# Redesigning a nanobody against an archaeal polyketide cyclase

The target is a polyketide cyclase from Archaea, possibly a single domain of it.

Target sequence: MVNVFNLTMIEKTFEIRARPEKIWSIIADRQGIPKLQPNILEVEVDPPGLASVGQKFTFTYRIWGREVKVFGEHVEVIPHRMLKSKQLPQGMFKGFEDTMKLEGFDHLTRVTTMG

Starting nanobody, numbered sequentially along the chain: QVQLVESGGGLVQAGGSLRLSCAVSGRIDGNPPLGWFRQAPGKEREFVATIVEFLNMPLYADSVKGRFTISRDTAKNMVFLQMNSLKIEDTALYYCAVELPRNPLLNSITGEPDYWGQGTQVTVSS

Modelled complex:
């Protein structure tokens, strides 16, 4: 028995004072994320451009002095509303899937993440 | 205000095992990086293990890989370190650490711990 992870579905909800389209323009531009998060050193995508179904990505993180590469693919993309991605298995890790949903209310957007 | 309380340290013979526990009290949103560092006498504090918050994936220092196993009970805000095949070189004060996210939209963190426990002593004898 080697490196068993207990996967738990965790749902978090919070609100942002911005329209869903503005939030989407930030999260769907995966290659732009390192400019916003110093611990994310690099993001590569294929094909280039905004998040799309089947787009593959590689994130390079620095966490507590360690560099970690994470590989994944966007599996469902509904512009301004939902982004679902899966993280590919790496060695002993089985991978997992996460979902981000955006719901607009006047000048607020409710963001729900499930992973 | 976040507090971390370690337990499970003690004296053990080389080749033995210990299990460390860390209870996190206070408000913790999300699944932040939570894990372990250690400091031997006369040495700098060094990374041991952590679980990457949004992947639920462990990271280990090379010196402990294959011997130590980190695990987490997210519902109870606890992390554990199972230490097997202990060596004299593992003797150290073991610290629990956590980094809280700054922006949940992007899992925005700095990549350095924010809070530390007081430590639990692990002593490995021959």
């Amino acid at each position: 028995m080697v490196n068993v992870f207990n996967l738990t579905m965790i749902e978090k909800t919070f609100e942002i004072r911005a329209r869903p389209e503005k939030i989407w323009s930030i999260i769907a531009d995966r290659q732009g994320i390192p400019k916003l998060q110093p611990n994310i050193l690099e993001v590569e995508v294929d094909p280039p451009g905004l998040a799309s179904v089947g787009q593959k990505f590689t994130f390079t993180y620095r966490i507590w002095g360690r560099e970690v590469k994470v590989f994944g693919e966007h599996v469902e993309v509904i512009p301004h509303r939902m982004l679902k991605s899966k993280q590919l298995p790496q060695g002993m890790f089985k991978g997992f899937e996460d979902t981000m949903k955006l719901e607009g209310f006047d000048h607020l957007t409710r963001v729900t993440t499930m992973g | 205000q976040v507090q971390l309380v370690e337990s499970g340290g003690g004296l053990v013979q080389a080749g033995g095992s210990l299990r460390l526990s860390c209870a996190v009290s206070g408000r913790i949103d999300g699944n932040p990086p939570l894990g372990w560092f250690r400091q031997a006498p006369g040495k700098e504090r060094e990374f041991v293990a952590t679980i990457v918050e949004f992947l639920n994936m462990p990271l280990y220092a090379d010196s402990v890989k294959g011997r130590f196993t980190i695990s987490r009970d997210t519902a109870k805000n606890m992390v554990f370190l199972q230490m097997n095949s202990l060596k004299i070189e593992d003797t150290a004060l073991y610290y629990c650490a956590v980094e809280l996210p700054r922006n949940p939209l992007l899992n925005s963190i700095t990549g350095e711990p924010d809070y530390w426990g007081q430590g639990t002593q692990v002593t490995v004898s021959s």

Every structure and every effect on binding here is a computed prediction, not a measurement.

## L to P at position 105

The first mutant carries L to P at position 105 and is predicted to bind as tightly as the incumbent, the best design so far. In CDR3, leucine nestles among the target's hydrophobic F14, I16, I23, I27 and M100, whereas proline reaches only F14. The contacts don't explain why this costs so little. Leucine stays.

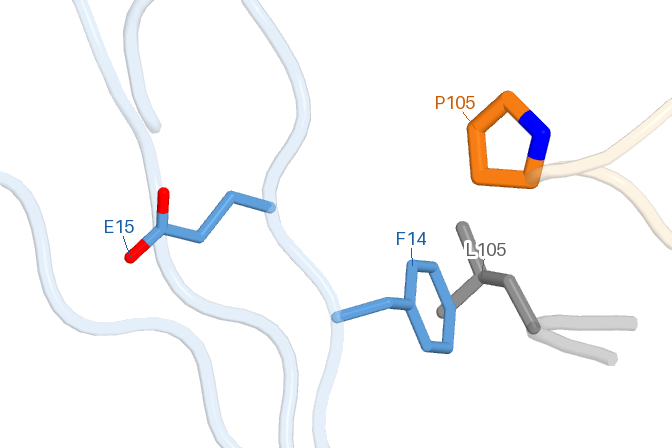
L to P at 105 near target F14 and E15, old binder overlaid on the new pose, with the old side chain gray, the new orange and target residues blue. Only one of the repeated predictions is pictured each time, with dashes for its possible hydrogen bonds; the description keeps to bonds found in a majority of the models.

## L to Y at position 34

With L to Y at position 34, the binder should grip about as tightly as the incumbent. Either CDR1 side chain only grazes target W64, so the added ring seems to have little to do, and it is not kept.

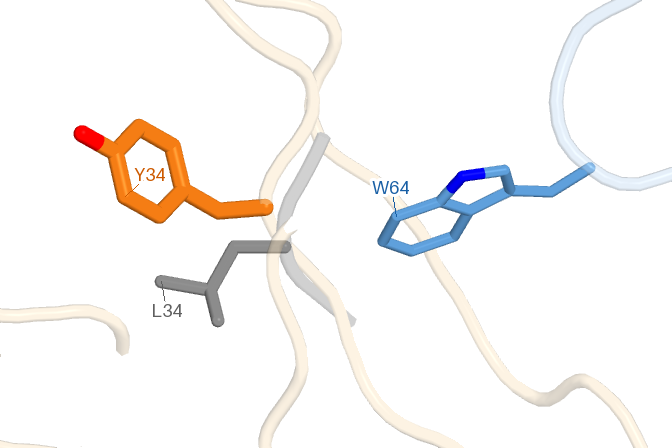
L to Y at 34, beside target W64.

## T to G at position 50, L to N at 105

Together, T to G at position 50 and L to N at 105 are computed to be neutral. CDR2's position 50 lets go of target W64, and asparagine, like proline, keeps only target F14. The pose shifts, and new backbone hydrogen bonds from binder L55 and P104 to target Q87 and K12 may compensate. The incumbent stands.

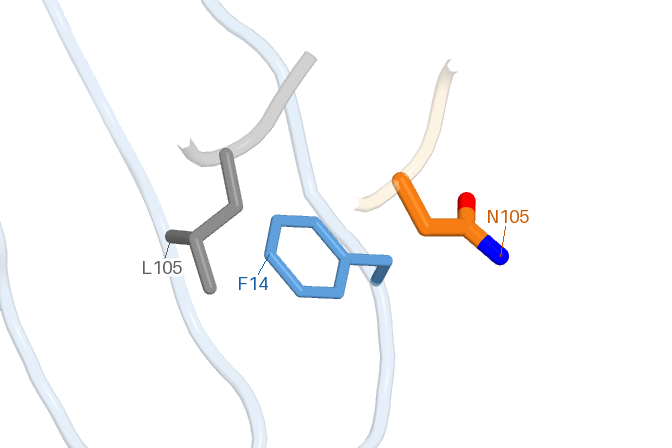
L to N at 105 near target F14, old binder overlaid on the new pose.

## N to R at position 56, M to R at 57

Next come N to R at position 56 and M to R at 57, giving a tighter predicted binder. In CDR2, N56 only brushes target F5 and N6, but R56 lies against target F96 and hydrogen-bonds to the backbone of G115. R57 gives up methionine's contact with target V68, keeps F93 and adds a hydrogen bond to Q90.

Arginine's long stem and polar tip plausibly suit this mix of aromatic rings and hydrogen-bond acceptors. The pair is carried forward, with the credit shared.

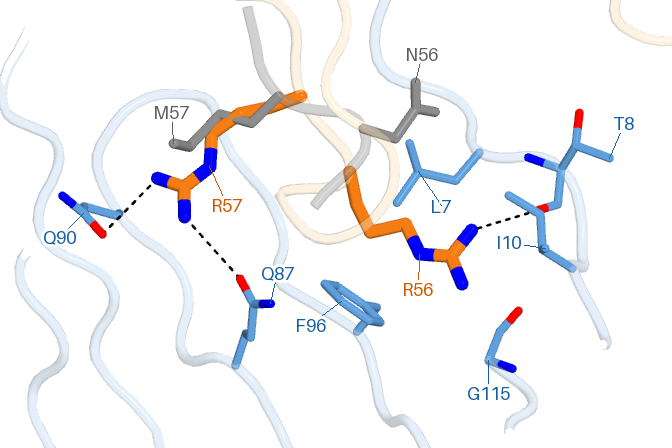
N to R at 56 and M to R at 57, with target Q87, Q90, F96 and G115.

## L to A at position 59

Once L to A is made at position 59, the modelled grip loosens. This CDR2 leucine covers target I63 and V68, while alanine merely skims R66. Binder G111 also loses its backbone hydrogen bond to target W64. A methyl group is probably too short for this hydrophobic patch, so leucine remains.

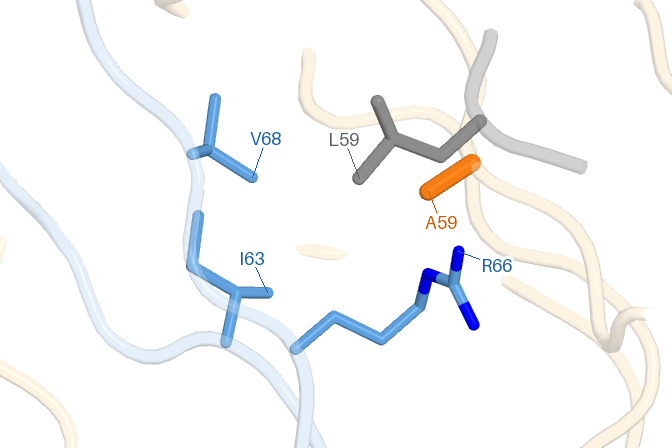
L to A at 59, with target I63, R66 and V68.

## R to G at position 56, G to P at 111

Combining R to G at position 56 with G to P at 111 is a large predicted loss, and no reliable pose emerges. Glycine removes the side chain that reaches target F96 and G115. In CDR3, proline restricts the backbone and lacks an amide hydrogen, which could disrupt position 111's hydrogen bond with target W64. Either may contribute, and both are dropped.

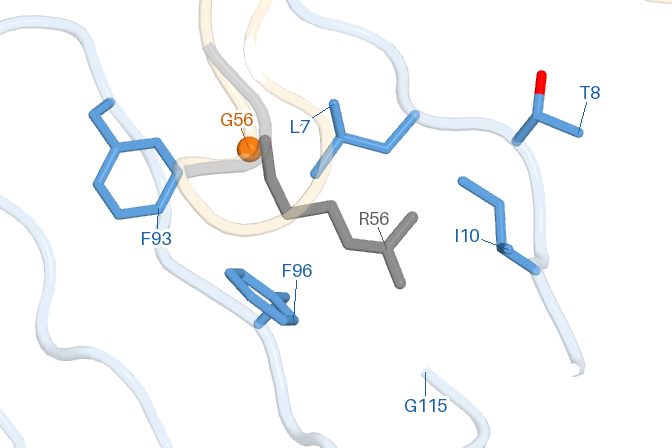
R to G at 56, overlaid on the earlier pose, near target F93, F96 and G115.

## A to K at position 97, P to G at 113

This mutant pairs A to K at position 97 with P to G at 113, and is predicted to bind far more loosely. Both original CDR3 residues rest against target W64. Lysine still touches it, but glycine does not. The pose moves, breaking salt bridges from binder E53 and D62 to target K12 and R66. A bulky charge beside the ring, the lost proline or both may be responsible. Neither replacement survives.

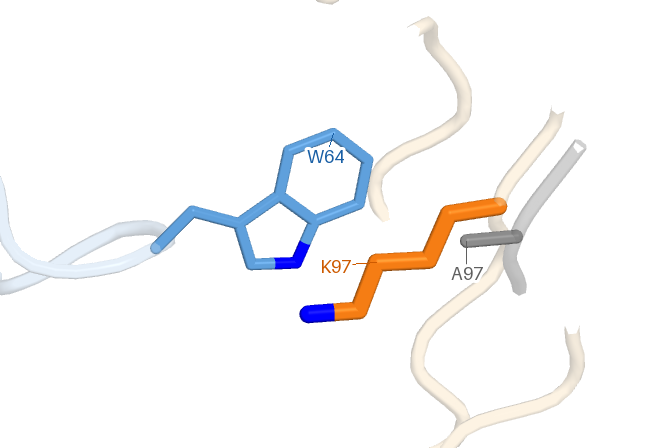
A to K at 97, beside target W64.

## R to F at position 57, E to F at 112

With R to F at position 57 and E to F at 112, the binder is expected to hold more loosely. F57 contacts target V68 and F93 but cannot make arginine's hydrogen bond to Q90. CDR3's position 112 hardly meets target W64 either way. The missing bond is a plausible cause, though untested alone, and the incumbent stays.

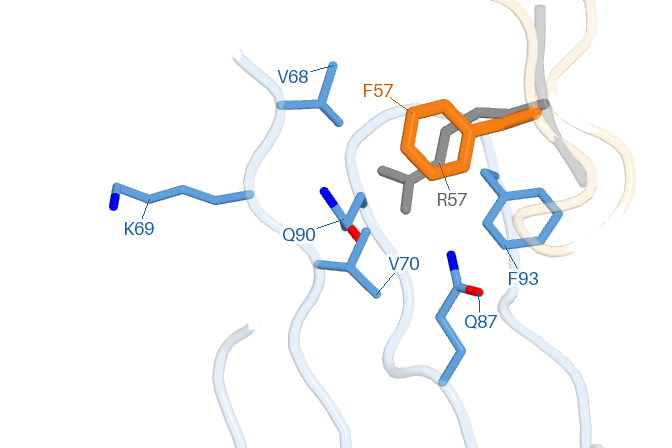
R to F at 57, with target V68, Q90 and F93.

## P to L at position 104, E to L at 112

The pairing of P to L at position 104 and E to L at 112 is predicted to be neutral. In CDR3, L104 sits on target F14 as proline does, and position 112 stays peripheral. Binder N31 gains contact with target K12, while binder F54 and L55 leave target I63. These shifts may cancel, and neither replacement is adopted.

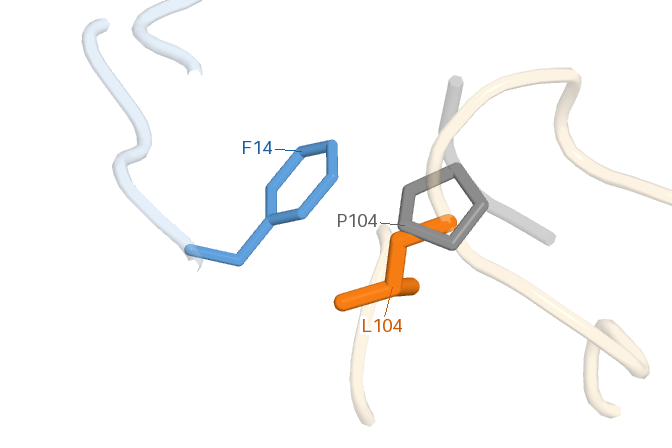
P to L at 104, against target F14.

## R to G at position 56, L to R at 106

Here R to G at position 56 joins L to R at 106, yielding a looser predicted binder. G56 abandons target F96 and G115 and just grazes F93. In CDR3, leucine lies against target L36 and Q37, whereas arginine finds no stable partner. Both positions shed contacts, so the cost cannot be assigned to one. The incumbent is retained.

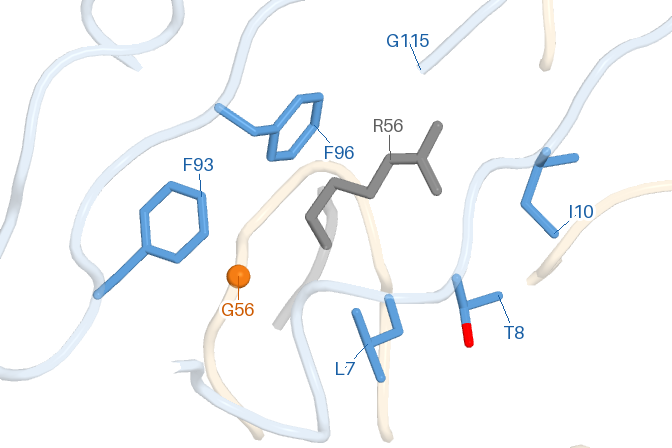
R to G at 56, near target F93, F96 and G115.

## E to L at position 112

After E to L at position 112 alone, the computed grip is about the same. Both side chains only skirt target W64, and other contacts hold. This suggests the glutamate's charge matters little, although it stays.

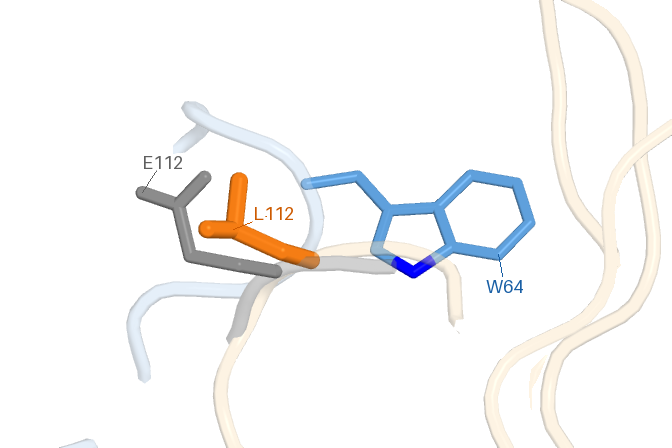
E to L at 112, near target W64.

## P to V at position 33

Changing P to V at position 33 is a predicted gain. Both residues press on target W64, so the difference may lie in freeing CDR1's backbone from the proline ring. Binder G30 and N31 now hydrogen-bond to target K12, which loses its salt bridge with binder E53, and binder L55 moves from target I63 to V70. Valine is carried forward.

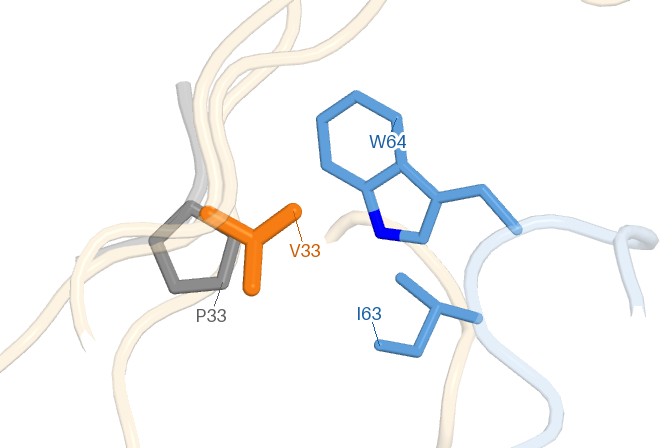
P to V at 33, with target I63 and W64.

## P to T at position 58

The mutant with P to T at position 58 is modelled as a tighter binder. Neither CDR2 residue makes lasting contact with the target, although binder I109 gains target I63. The benefit is presumably indirect, perhaps through loop shape. Threonine joins the incumbent.

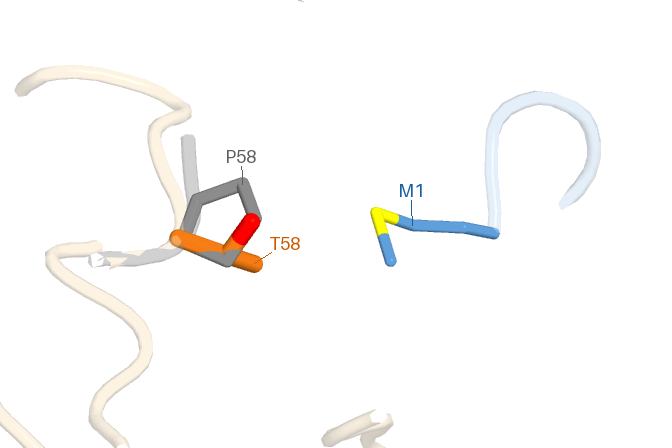
P to T at 58, with target M1.

## G to S at position 30, N to D at 103

Given G to S at position 30 and N to D at 103, the binder is expected to grip more tightly. CDR1's position 30 loses its backbone hydrogen bond to target K12, and CDR3's position 103 has no consistent partner before or after. Binder L106 also releases target L36 and Q37. The contacts don't account for the gain, but both replacements are kept.

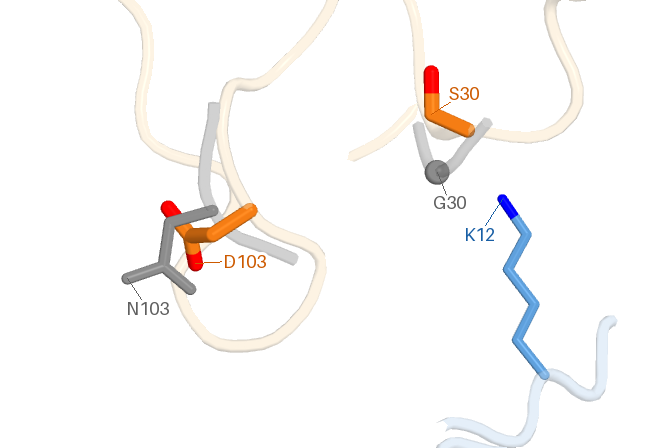
G to S at 30 and N to D at 103, with target K12.

## I to R at position 109

Replacing I to R at position 109 is a predicted loss. The CDR3 isoleucine touches target N39 and I63. Arginine keeps N39 and adds a backbone hydrogen bond there, but leaves I63, while binder S108 leaves target Q37. A branched hydrophobic side chain seems the better fit, and isoleucine stays.

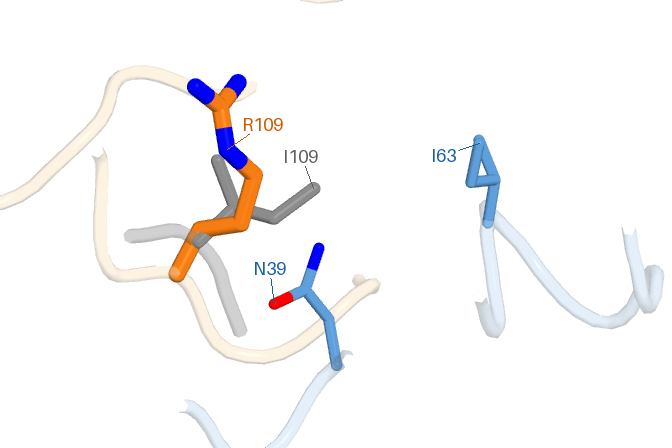
I to R at 109, with target N39 and I63.

## N to D at position 31

This mutant has N to D at position 31 and is predicted to match the incumbent. CDR1's hydrogen bond to target K12 becomes a salt bridge. The cost of stripping water from the charges may offset their attraction. Asparagine remains.

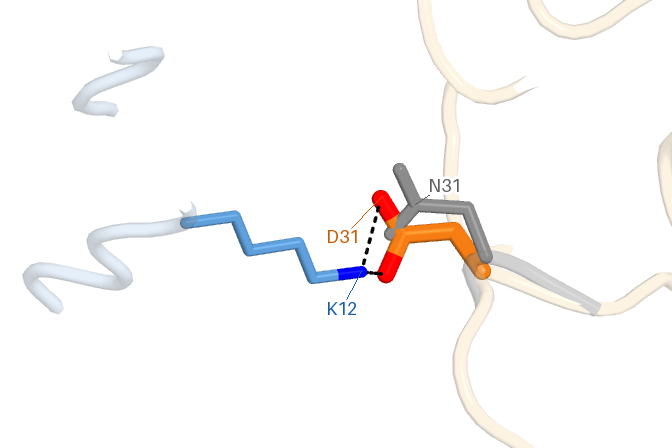
N to D at 31, beside target K12.

## E to Y at position 99

Once E to Y is made at position 99, the predicted hold weakens. CDR3's glutamate both touches and hydrogen-bonds to target W64, while tyrosine only touches it. Binder A97 and G111 lose W64 too, suggesting that the bulky ring disturbs the pocket around it. New backbone bonds to target Q37 apparently cannot compensate, so glutamate stays.

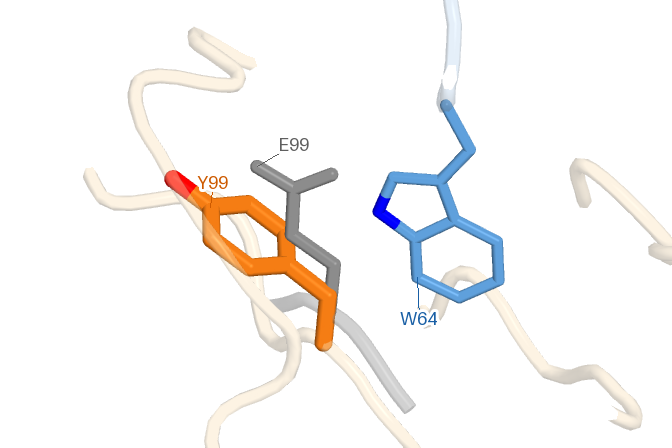
E to Y at 99, against target W64.

## What this target wants

The best design carries S30, V33, R56, R57, T58 and D103. It has a confidently modelled interface and is predicted to bind far better than the starting nanobody.

Final sequence: QVQLVESGGGLVQAGGSLRLSCAVSGRIDSNPVLGWFRQAPGKEREFVATIVEFLRRTLYADSVKGRFTISRDTAKNMVFLQMNSLKIEDTALYYCAVELPRDPLLNSITGEPDYWGQGTQVTVSS

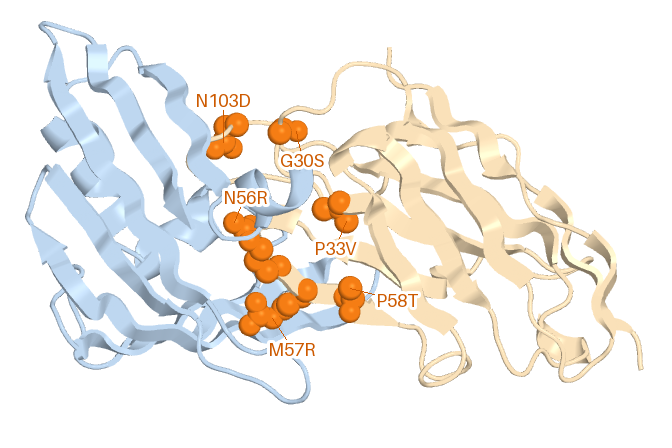
The final complex, target pale blue and binder pale orange, with side chains that differ from the start as orange spheres.

The predictions favor a snug pocket for target W64, lined by binder V33, F37, F47, T50, A97 and P113, with hydrogen bonds from E99 and the G111 backbone. Beside it, they favor sizeable hydrophobic side chains at binder positions 59 and 109, against target V68 and I63, and paired arginines at 56 and 57, reaching target F96, F93, Q87 and Q90.

Binder L105 fills a hydrophobic patch yet tolerates proline, and positions 31, 34 and 112 accept the single replacements tried. The models prefer valine at 33 and threonine at 58 to proline, and also favor S30 with D103, for reasons the contacts leave unclear.

They argue against shortening L59, putting arginine at 109 or putting tyrosine at 99. The largest predicted losses come from paired replacements that include a residue enclosing target W64, making that pocket the place to be most cautious.